The surface we looked at on Darcynin 1 was mostly helical, bordered by a short stretch of strand. Arginines and acidic residues clustered at one end, while phenylalanines, an alanine, a valine and a leucine offered nonpolar ground beside them. The binder covering it was a nanobody. Every structure and outcome here was predicted by a model, and none was tested experimentally.

The target sequence: MYTIFVLYQALPAWLSLSRSQREAFFDRKTTPLFARFEQEVQVRLFDAEAFHARFSDVMMISCNDLNQYYVFMEALRDTELFSKPYIEVKEVIVTRENGFKPFGKVGG

The starting nanobody: QLQLVESGGGLVQAGGSMRLSCAASGSVFYFLFGWHRQAPGKQRELVAAIRYWSTKYDDSVKGRFTISRDNTKNTVYLQMNSLKVEDTAVYYCARQITSSSDERYWGQGTQVTVSS

The two are predicted to dock like this:
Amino acid sequence: MYTIFVLYQALPAWLSLSRSQREAFFDRKTTPLFARFEQEVQVRLFDAEAFHARFSDVMMISCNDLNQYYVFMEALRDTELFSKPYIEVKEVIVTRENGFKPFGKVGG
Amino acid sequence: QLQLVESGGGLVQAGGSMRLSCAASGSVFYFLFGWHRQAPGKQRELVAAIRYWSTKYDDSVKGRFTISRDNTKNTVYLQMNSLKVEDTAVYYCARQITSSSDERYWGQGTQVTVSS
Repeated sequence: MYTIFVLYQALPAWLSLSRSQREAFFDRKTTPLFARFEQEVQVRLFDAEAFHARFSDVMMISCNDLNQYYVFMEALRDTELFSKPYIEVKEVIVTRENGFKPFGKVGG
Repeated sequence: QLQLVESGGGLVQAGGSMRLSCAASGSVFYFLFGWHRQAPGKQRELVAAIRYWSTKYDDSVKGRFTISRDNTKNTVYLQMNSLKVEDTAVYYCARQITSSSDERYWGQGTQVTVSS
């Protein structure tokens, strides 16, 4: 299983939105997208602002196939998160959960 | 497949407290999660809902019930305080994709019985 950590900063265009405007954006764009891909990827959000000065949030994406991550991220990049933008990605860390374990069978 | 598993129900005296849990197989932040209840002979009614950063409550439970979530455990909670006999019902966890979606996924329910 792959776990991808996307470290990003919320930008002024996002920070200036009201709560209702942010929720409307989620309802219109990100939530339907997360539902569409929920069989392929799992997404978790973490607040990091209290712990780090250079990024405000972490998006953790879990998947078994990096092609599914790629298609999901292409769809996410087509939203105002990236095009306006509302966020700025600071780093992407790709990991393989338990990657040190000996493999008894290929693909297991 | 989405799974919702409620727990925490049971028998409690009026004035008492109880916490219900809804363990979900996926994220509990992005979707509209709600607690609904159905008393015998009555229609299922919304008790509390949570999504993103907002919560909503039925007027009959405001100040007594608190909905919350733990995103790391994919779990939604209903803390019920100052319970009344009229709170007796089967409590169901439900998920909708958005507030405008009619499609809901339901858990199996957990019985809450408040004795006087």

Numbering ran sequentially along each chain, without an antibody scheme. At the start, the nanobody's CDR1 loop lay against target F26, T31, F34, A35, V43 and L45. CDR2 covered the target helix from R19 to T31, and CDR3 reached target A35 and E38. All mutations were in the nanobody, and each trial was compared with the best design so far, the parent sequence.

## Trial 1: F29E

We began in CDR1, where F29 only grazed target F26. With F29E, the model found binding far more likely, and this became the parent sequence. E29 lay against target L45 and hydrogen-bonded to its backbone, while binder R51 gained a salt bridge to target E23. A poorly used ring had probably been traded for a group able to engage the strand's backbone.

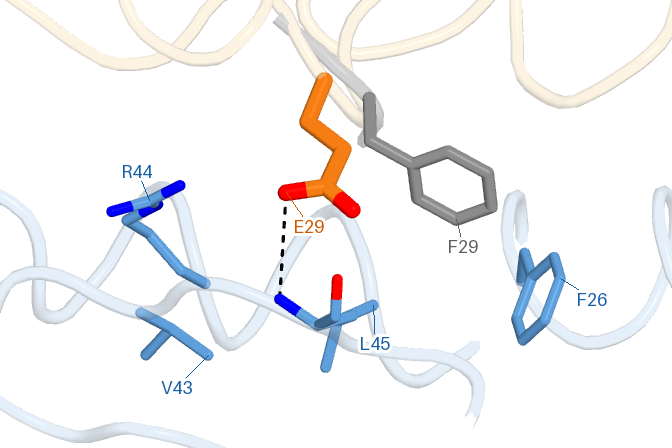
F29E beside target F26, V43, R44 and L45, with the old side chain gray, the new one orange and target residues blue. Here and below, any dashes link polar atoms that lie close in one sampled model; the description keeps to bonds found in a majority of the models.

## Trial 2: W53F

In CDR2, W53 rested on target R19, E23 and F26. W53F made binding less likely in the model. Phenylalanine kept only target R19, suggesting that the larger indole spanned this patch more readily.

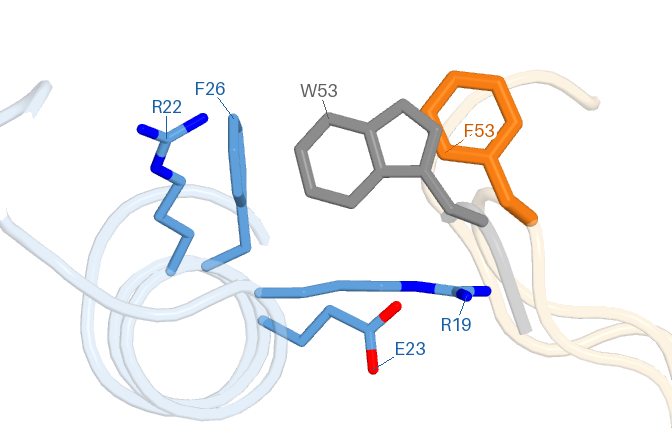
W53F with target R19, R22, E23 and F26.

## Trial 3: E29I/Y30L/Y52D

Binder E29 had held target L45, Y30 had touched target T31, F34 and V43, and Y52 had lain on target E23, F26 and D27, hydrogen-bonding to D27 and T31. The model rated E29I/Y30L/Y52D far less likely to bind. No reliable pose emerged. An aspartate facing acidic residues was a plausible cause, though the mutations could not be separated.

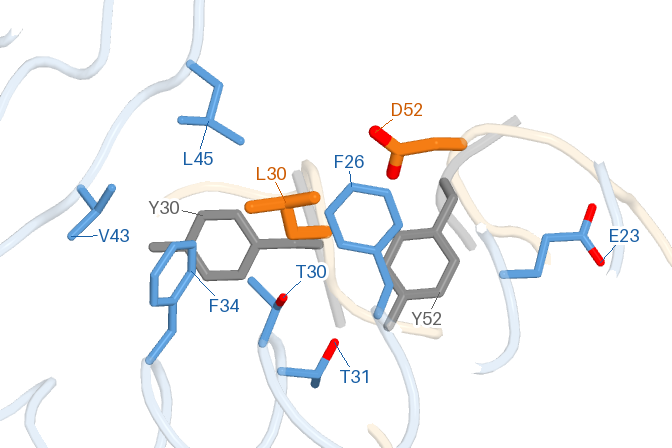
Y30L and Y52D with target E23, F26, T31, F34, V43 and L45.

## Trial 4: Y30T/W53Y/T98L

This trial changed all three loops: Y30 by target F34 and V43, W53 on target R19, E23 and F26, and T98 on target D27 and T31. Predicted binding became far less likely, and the nanobody could not be placed with confidence. Shrinking two aromatic side chains may have removed too much contact surface.

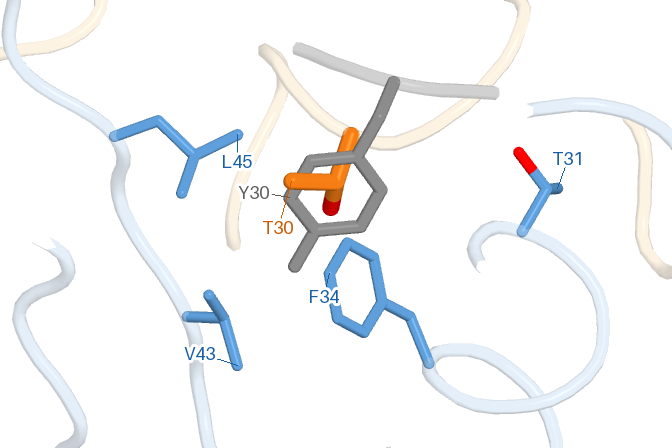
Y30T with target T31, F34, V43 and L45.

## Trial 5: R51N

Binder R51 formed salt bridges with target E23 and D27. R51N alone left the design far less likely to bind, according to the model, with no dependable pose. Asparagine, short and neutral, presumably lacked both the reach and the charge to serve that acidic pair.

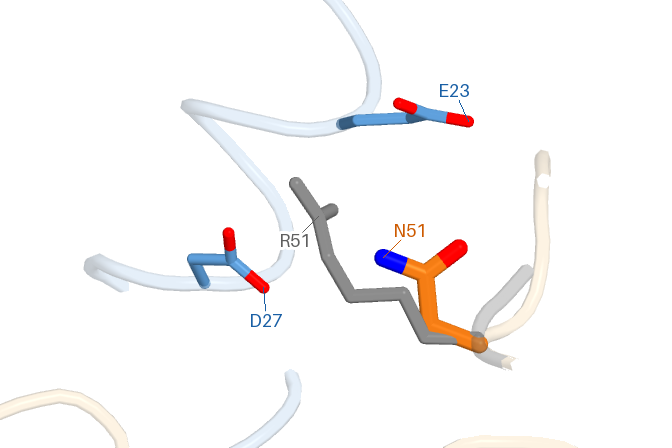
R51N, laid onto the parent's pose, with target E23 and D27.

## Trial 6: S27L/I97N/T98L

Binder S27 had brushed target Q42 and V43, I97 had rested on target T31 and A35, and T98 on target D27 and T31. With all three replaced, the model judged binding far less likely. The pose was too uncertain to read, but a polar asparagine may have been ill suited to the spot over target A35.

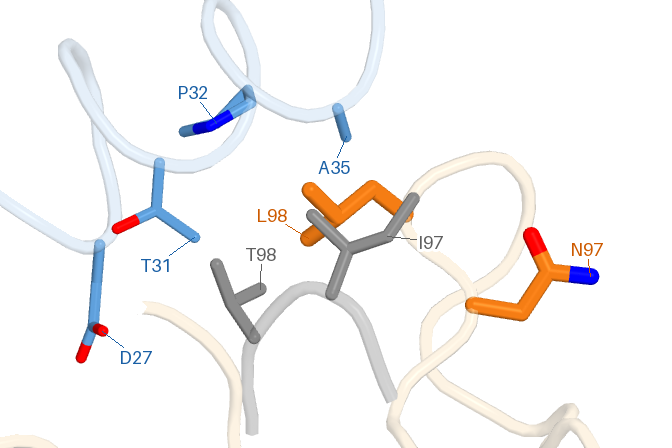
I97N and T98L, laid onto the parent's pose, with target D27, T31, P32 and A35.

## Trial 7: I97Y

Here a tyrosine replaced the isoleucine lying on target T31 and A35. By the model, this variant was less likely to bind. Y97 hardly reached target A35, and binder E29 lost its hold on target L45. The ring was perhaps too bulky to sit close to the helix.

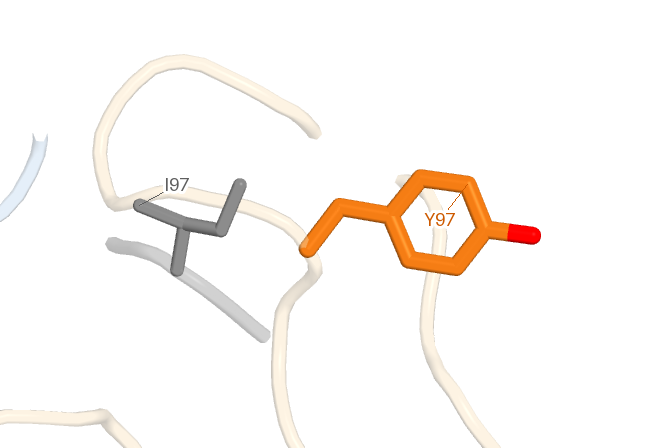
I97Y, with the old binder laid onto the new pose and no target residue near enough to draw.

## Trial 8: Y30L/Y52L/I97L

Leucines replaced Y30, next to target F34 and V43, Y52, hydrogen-bonded to target D27 and T31, and I97, on target T31 and A35. The modelled likelihood of binding fell. L30 still fitted against target F34, V43 and L45, but L52 kept only target F26, and L97 just skimmed target A35. The cost therefore seemed to lie at positions 52 and 97, although neither was isolated.

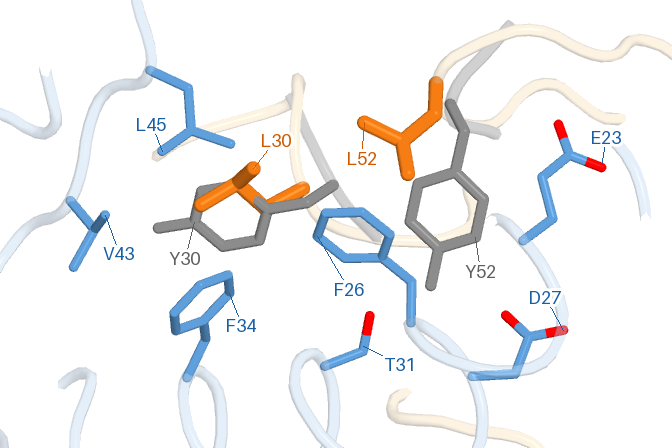
Y30L and Y52L with target E23, F26, D27, T31, F34, V43 and L45.

## Trial 9: W53K

W53K put a flexible, positive side chain where the indole had covered target R19, E23 and F26. Binding came out far less likely, and the model settled on no trustworthy arrangement. Lysine might in principle have paired with target E23, but it offered no flat face and may have been repelled by target R19 and R22.

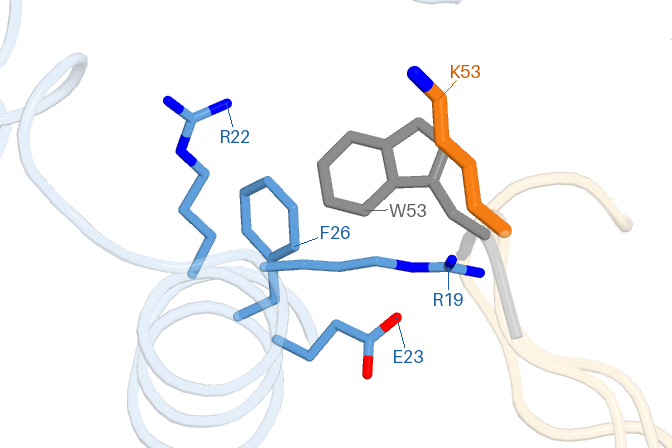
W53K, laid onto the parent's pose, with target R19, R22, E23 and F26.

## Trial 10: Y30S

Binder Y30 leaned on target F34 and V43 and hydrogen-bonded to the V43 backbone. Cutting it back to serine gave a design the model considered less likely to bind. S30 kept its backbone hydrogen bond to target T31 and still touched F34, but no longer reached V43. The position apparently needed enough bulk to bridge helix and strand.

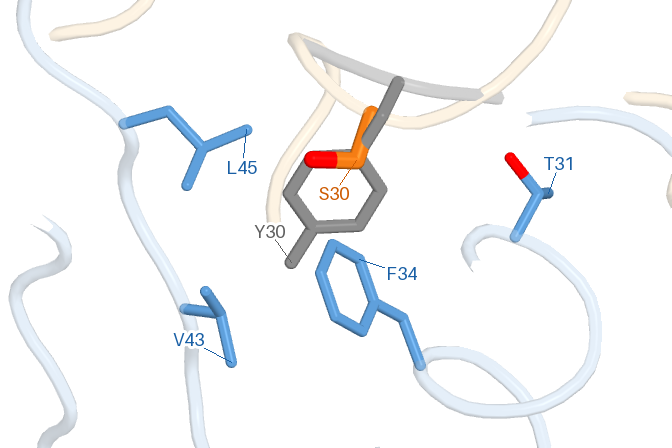
Y30S with target T31, F34, V43 and L45.

## Trial 11: Y52D

Y52D now came alone, replacing the tyrosine that lay along target E23, F26 and D27 and hydrogen-bonded to D27 and T31. The variant was far less likely to bind in the model, which gave no credible pose. This mutation could thus have been enough to explain trial 3, probably by removing the ring and bringing negative charge to an acidic patch.

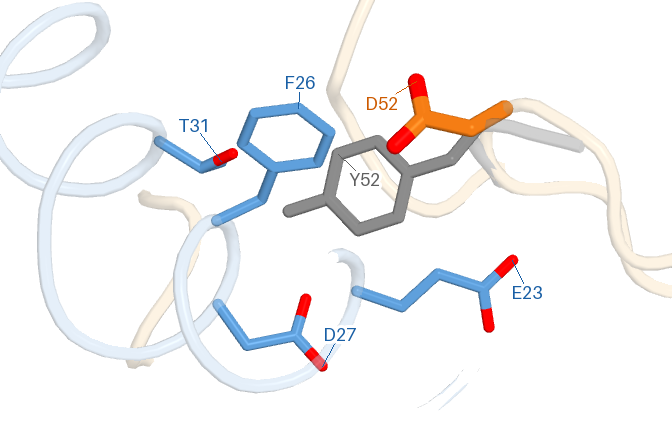
Y52D, laid onto the parent's pose, with target E23, F26, D27 and T31.

## Trial 12: Y30L/W53F/T98S

Three side chains shrank: Y30 beside target F34 and V43, W53 over target R19, E23 and F26, and T98 on target D27 and T31. The prediction was a lower likelihood of binding. L30 met target F34, V43 and L45, and F53 covered its patch this time, but binder S98 and I97 both lost steady contact. That loosening of CDR3 may have contributed.

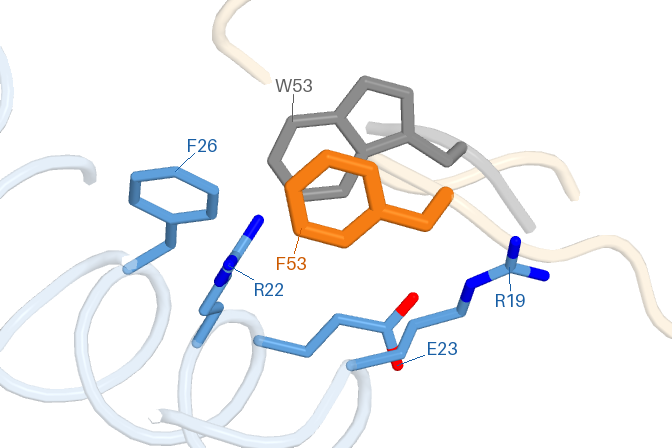
W53F with target R19, R22, E23 and F26.

## Trial 13: Y30F/F31Y/Y52F

These mutations only removed or added hydroxyls. Y30 had hydrogen-bonded to target V43, Y52 to target D27 and T31, and binder F31 had nestled against target T31, F34 and A35. The model found the result far less likely to bind. F30 lay along the strand, but binder Y31 lost target F34, and F52 retained only target F26. The vanished hydrogen bonds at position 52 were a likely contributor.

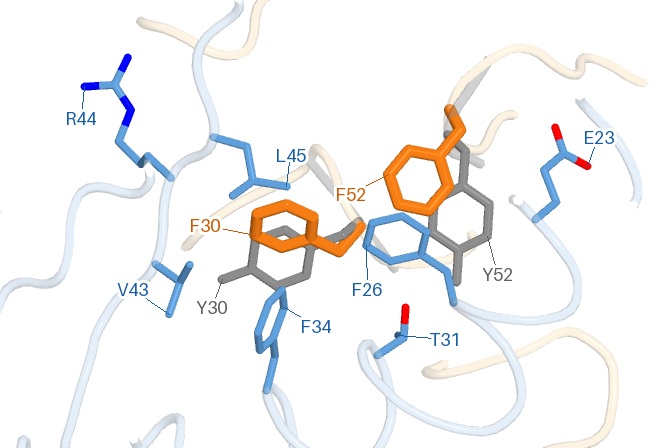
Y30F and Y52F with target E23, F26, T31, F34, V43, R44 and L45.

## Trial 14: Y30L/I97V/S99Y

Binder Y30 had sat against target F34 and V43, I97 against target T31 and A35, and S99 had grazed target D27. Together, Y30L/I97V/S99Y made binding more likely by the model, and they joined F29E in the parent sequence.

L30 touched target F34, V43 and L45, V97 kept the isoleucine's partners, and Y99 made no lasting contact. Binder W53 and S54 gained backbone hydrogen bonds to target E23, while E29 let go of target L45. Compact aliphatic side chains may have let CDR2 settle closer, but no single mutation could be credited.

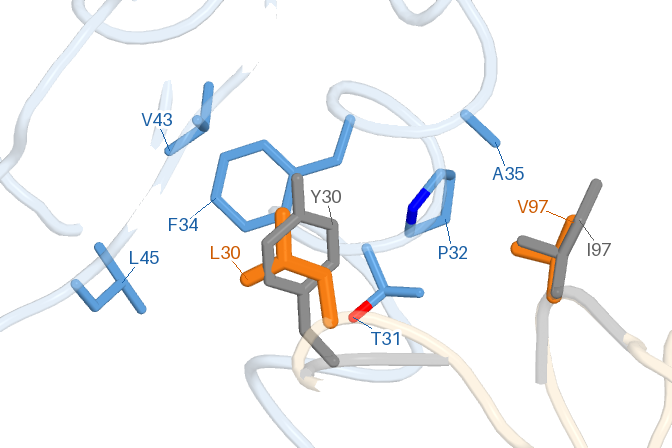
Y30L and I97V with target T31, P32, F34, A35, V43 and L45.

## Trial 15: Q96S

In CDR3, Q96 had no stable partner on the target. With Q96S, the model saw binding as about equally likely, so the parent sequence stayed. Serine made no steady contact either, and small gains and losses elsewhere seemed to cancel.

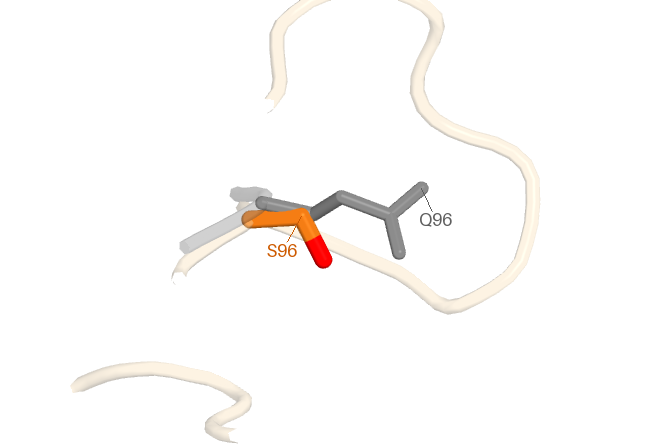
Q96S, with no target residue close enough to draw.

## Trial 16: Y52F/S54R/T98G

Binder Y52 had hydrogen-bonded to target D27 and T31, S54 to target E23, and T98 had rested on target D27. This combination was predicted to be far less likely to bind. R54 hydrogen-bonded to target S20 and formed a salt bridge with E23, but binder R51 lost its own bridge to that glutamate. F52 lost its hydrogen bonds, and G98 scarcely met the target. The new arginine may merely have displaced an existing interaction, leaving those losses uncompensated.

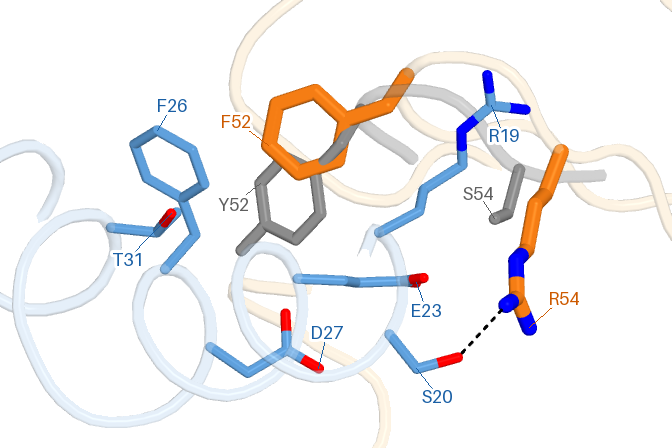
Y52F and S54R with target R19, S20, E23, F26, D27 and T31.

## Trial 17: W53Y

In this parent sequence, W53 covered target R19, R22, E23 and F26. Changing it to tyrosine sharply reduced the modelled likelihood of binding. Y53 kept the same partners, so its own contacts did not explain the drop. Neighbouring Y52 lost part of its grip on target D27, hinting that tryptophan helped position the loop.

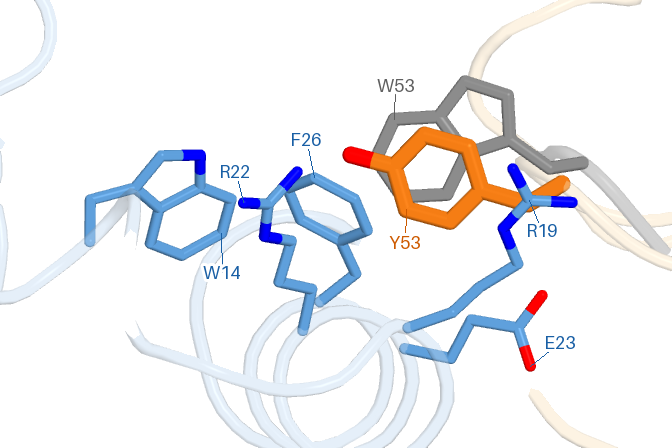
W53Y with target W14, R19, R22, E23 and F26.

## Trial 18: L32A

Binder L32, in CDR1, had no persistent contact with the target. L32A was less likely to bind, by the model. Alanine made no steady contact either, but binder V97 came away from target T31 and A35, and T98 from target D27. The leucine may have supported CDR3 from within the nanobody.

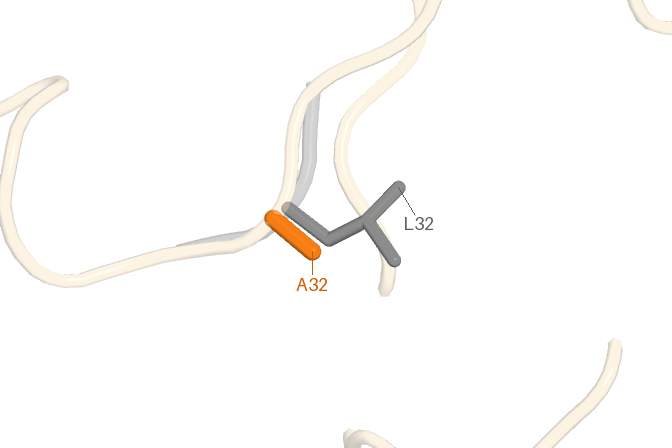
L32A, with no target residue close enough to draw.

## Trial 19: F31W/Y52H/R95Y

Binder F31 had lain on target T31, F34 and A35, Y52 had hydrogen-bonded to target D27 and T31, and R95 had formed a salt bridge with target E38. Once all three were replaced, the model rated binding far less likely and offered no reliable pose. Crowding at position 31, a shorter reach at 52 and lost charge at 95 were all possible causes.

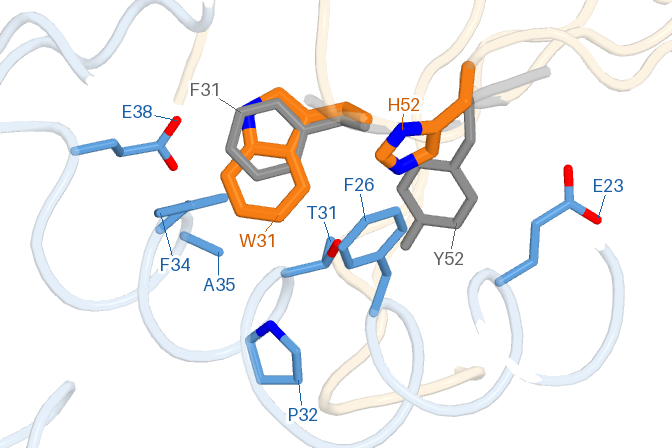
F31W and Y52H, laid onto the parent's pose, with target E23, F26, T31, P32, F34, A35 and E38.

## What the target asked of a binder

The best design overall came from trial 14 and carried F29E/Y30L/I97V/S99Y. The model found it far more likely to bind than the start, with moderate confidence in its interface.

Its sequence: QLQLVESGGGLVQAGGSMRLSCAASGSVELFLFGWHRQAPGKQRELVAAIRYWSTKYDDSVKGRFTISRDNTKNTVYLQMNSLKVEDTAVYYCARQVTYSSDERYWGQGTQVTVSS

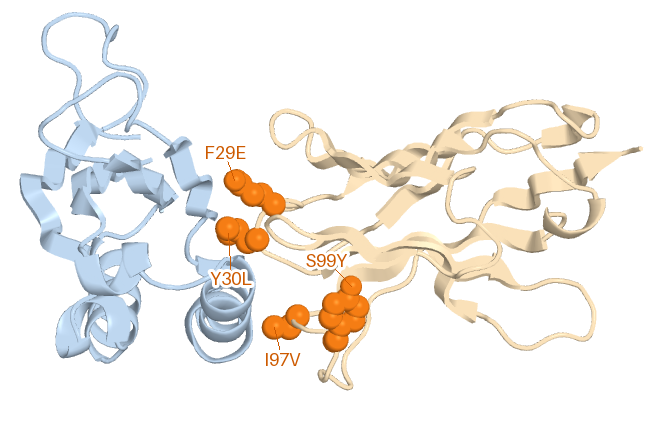
The final complex, with the target pale blue, the binder pale orange and side chains that differ from the start as orange spheres.

The predictions favored an interface anchored by CDR2: a long, positive R51 facing target E23 and D27, a tyrosine at 52 with both a ring for target F26 and a hydroxyl for D27 and T31, and a broad tryptophan at 53 over target R19, R22, E23 and F26. A small S54 added hydrogen bonds to target E23.

In CDR1, they favored glutamate over phenylalanine at 29, although its contact with the strand did not persist, and a hydrophobic side chain at 30 large enough to span target F34 and V43. The best design also placed F31 and a compact, branched V97 against target T31 and A35, and R95 against target E38, though positions 31 and 95 were never tested alone.

The changes to avoid, by these predictions, were removing the charge at 51, putting an acid or a side chain without the hydroxyl at 52, replacing the tryptophan at 53, shrinking 30 to a small polar residue, placing a bulky ring at 97, and trimming L32, which seemed to matter without any steady contact with the target.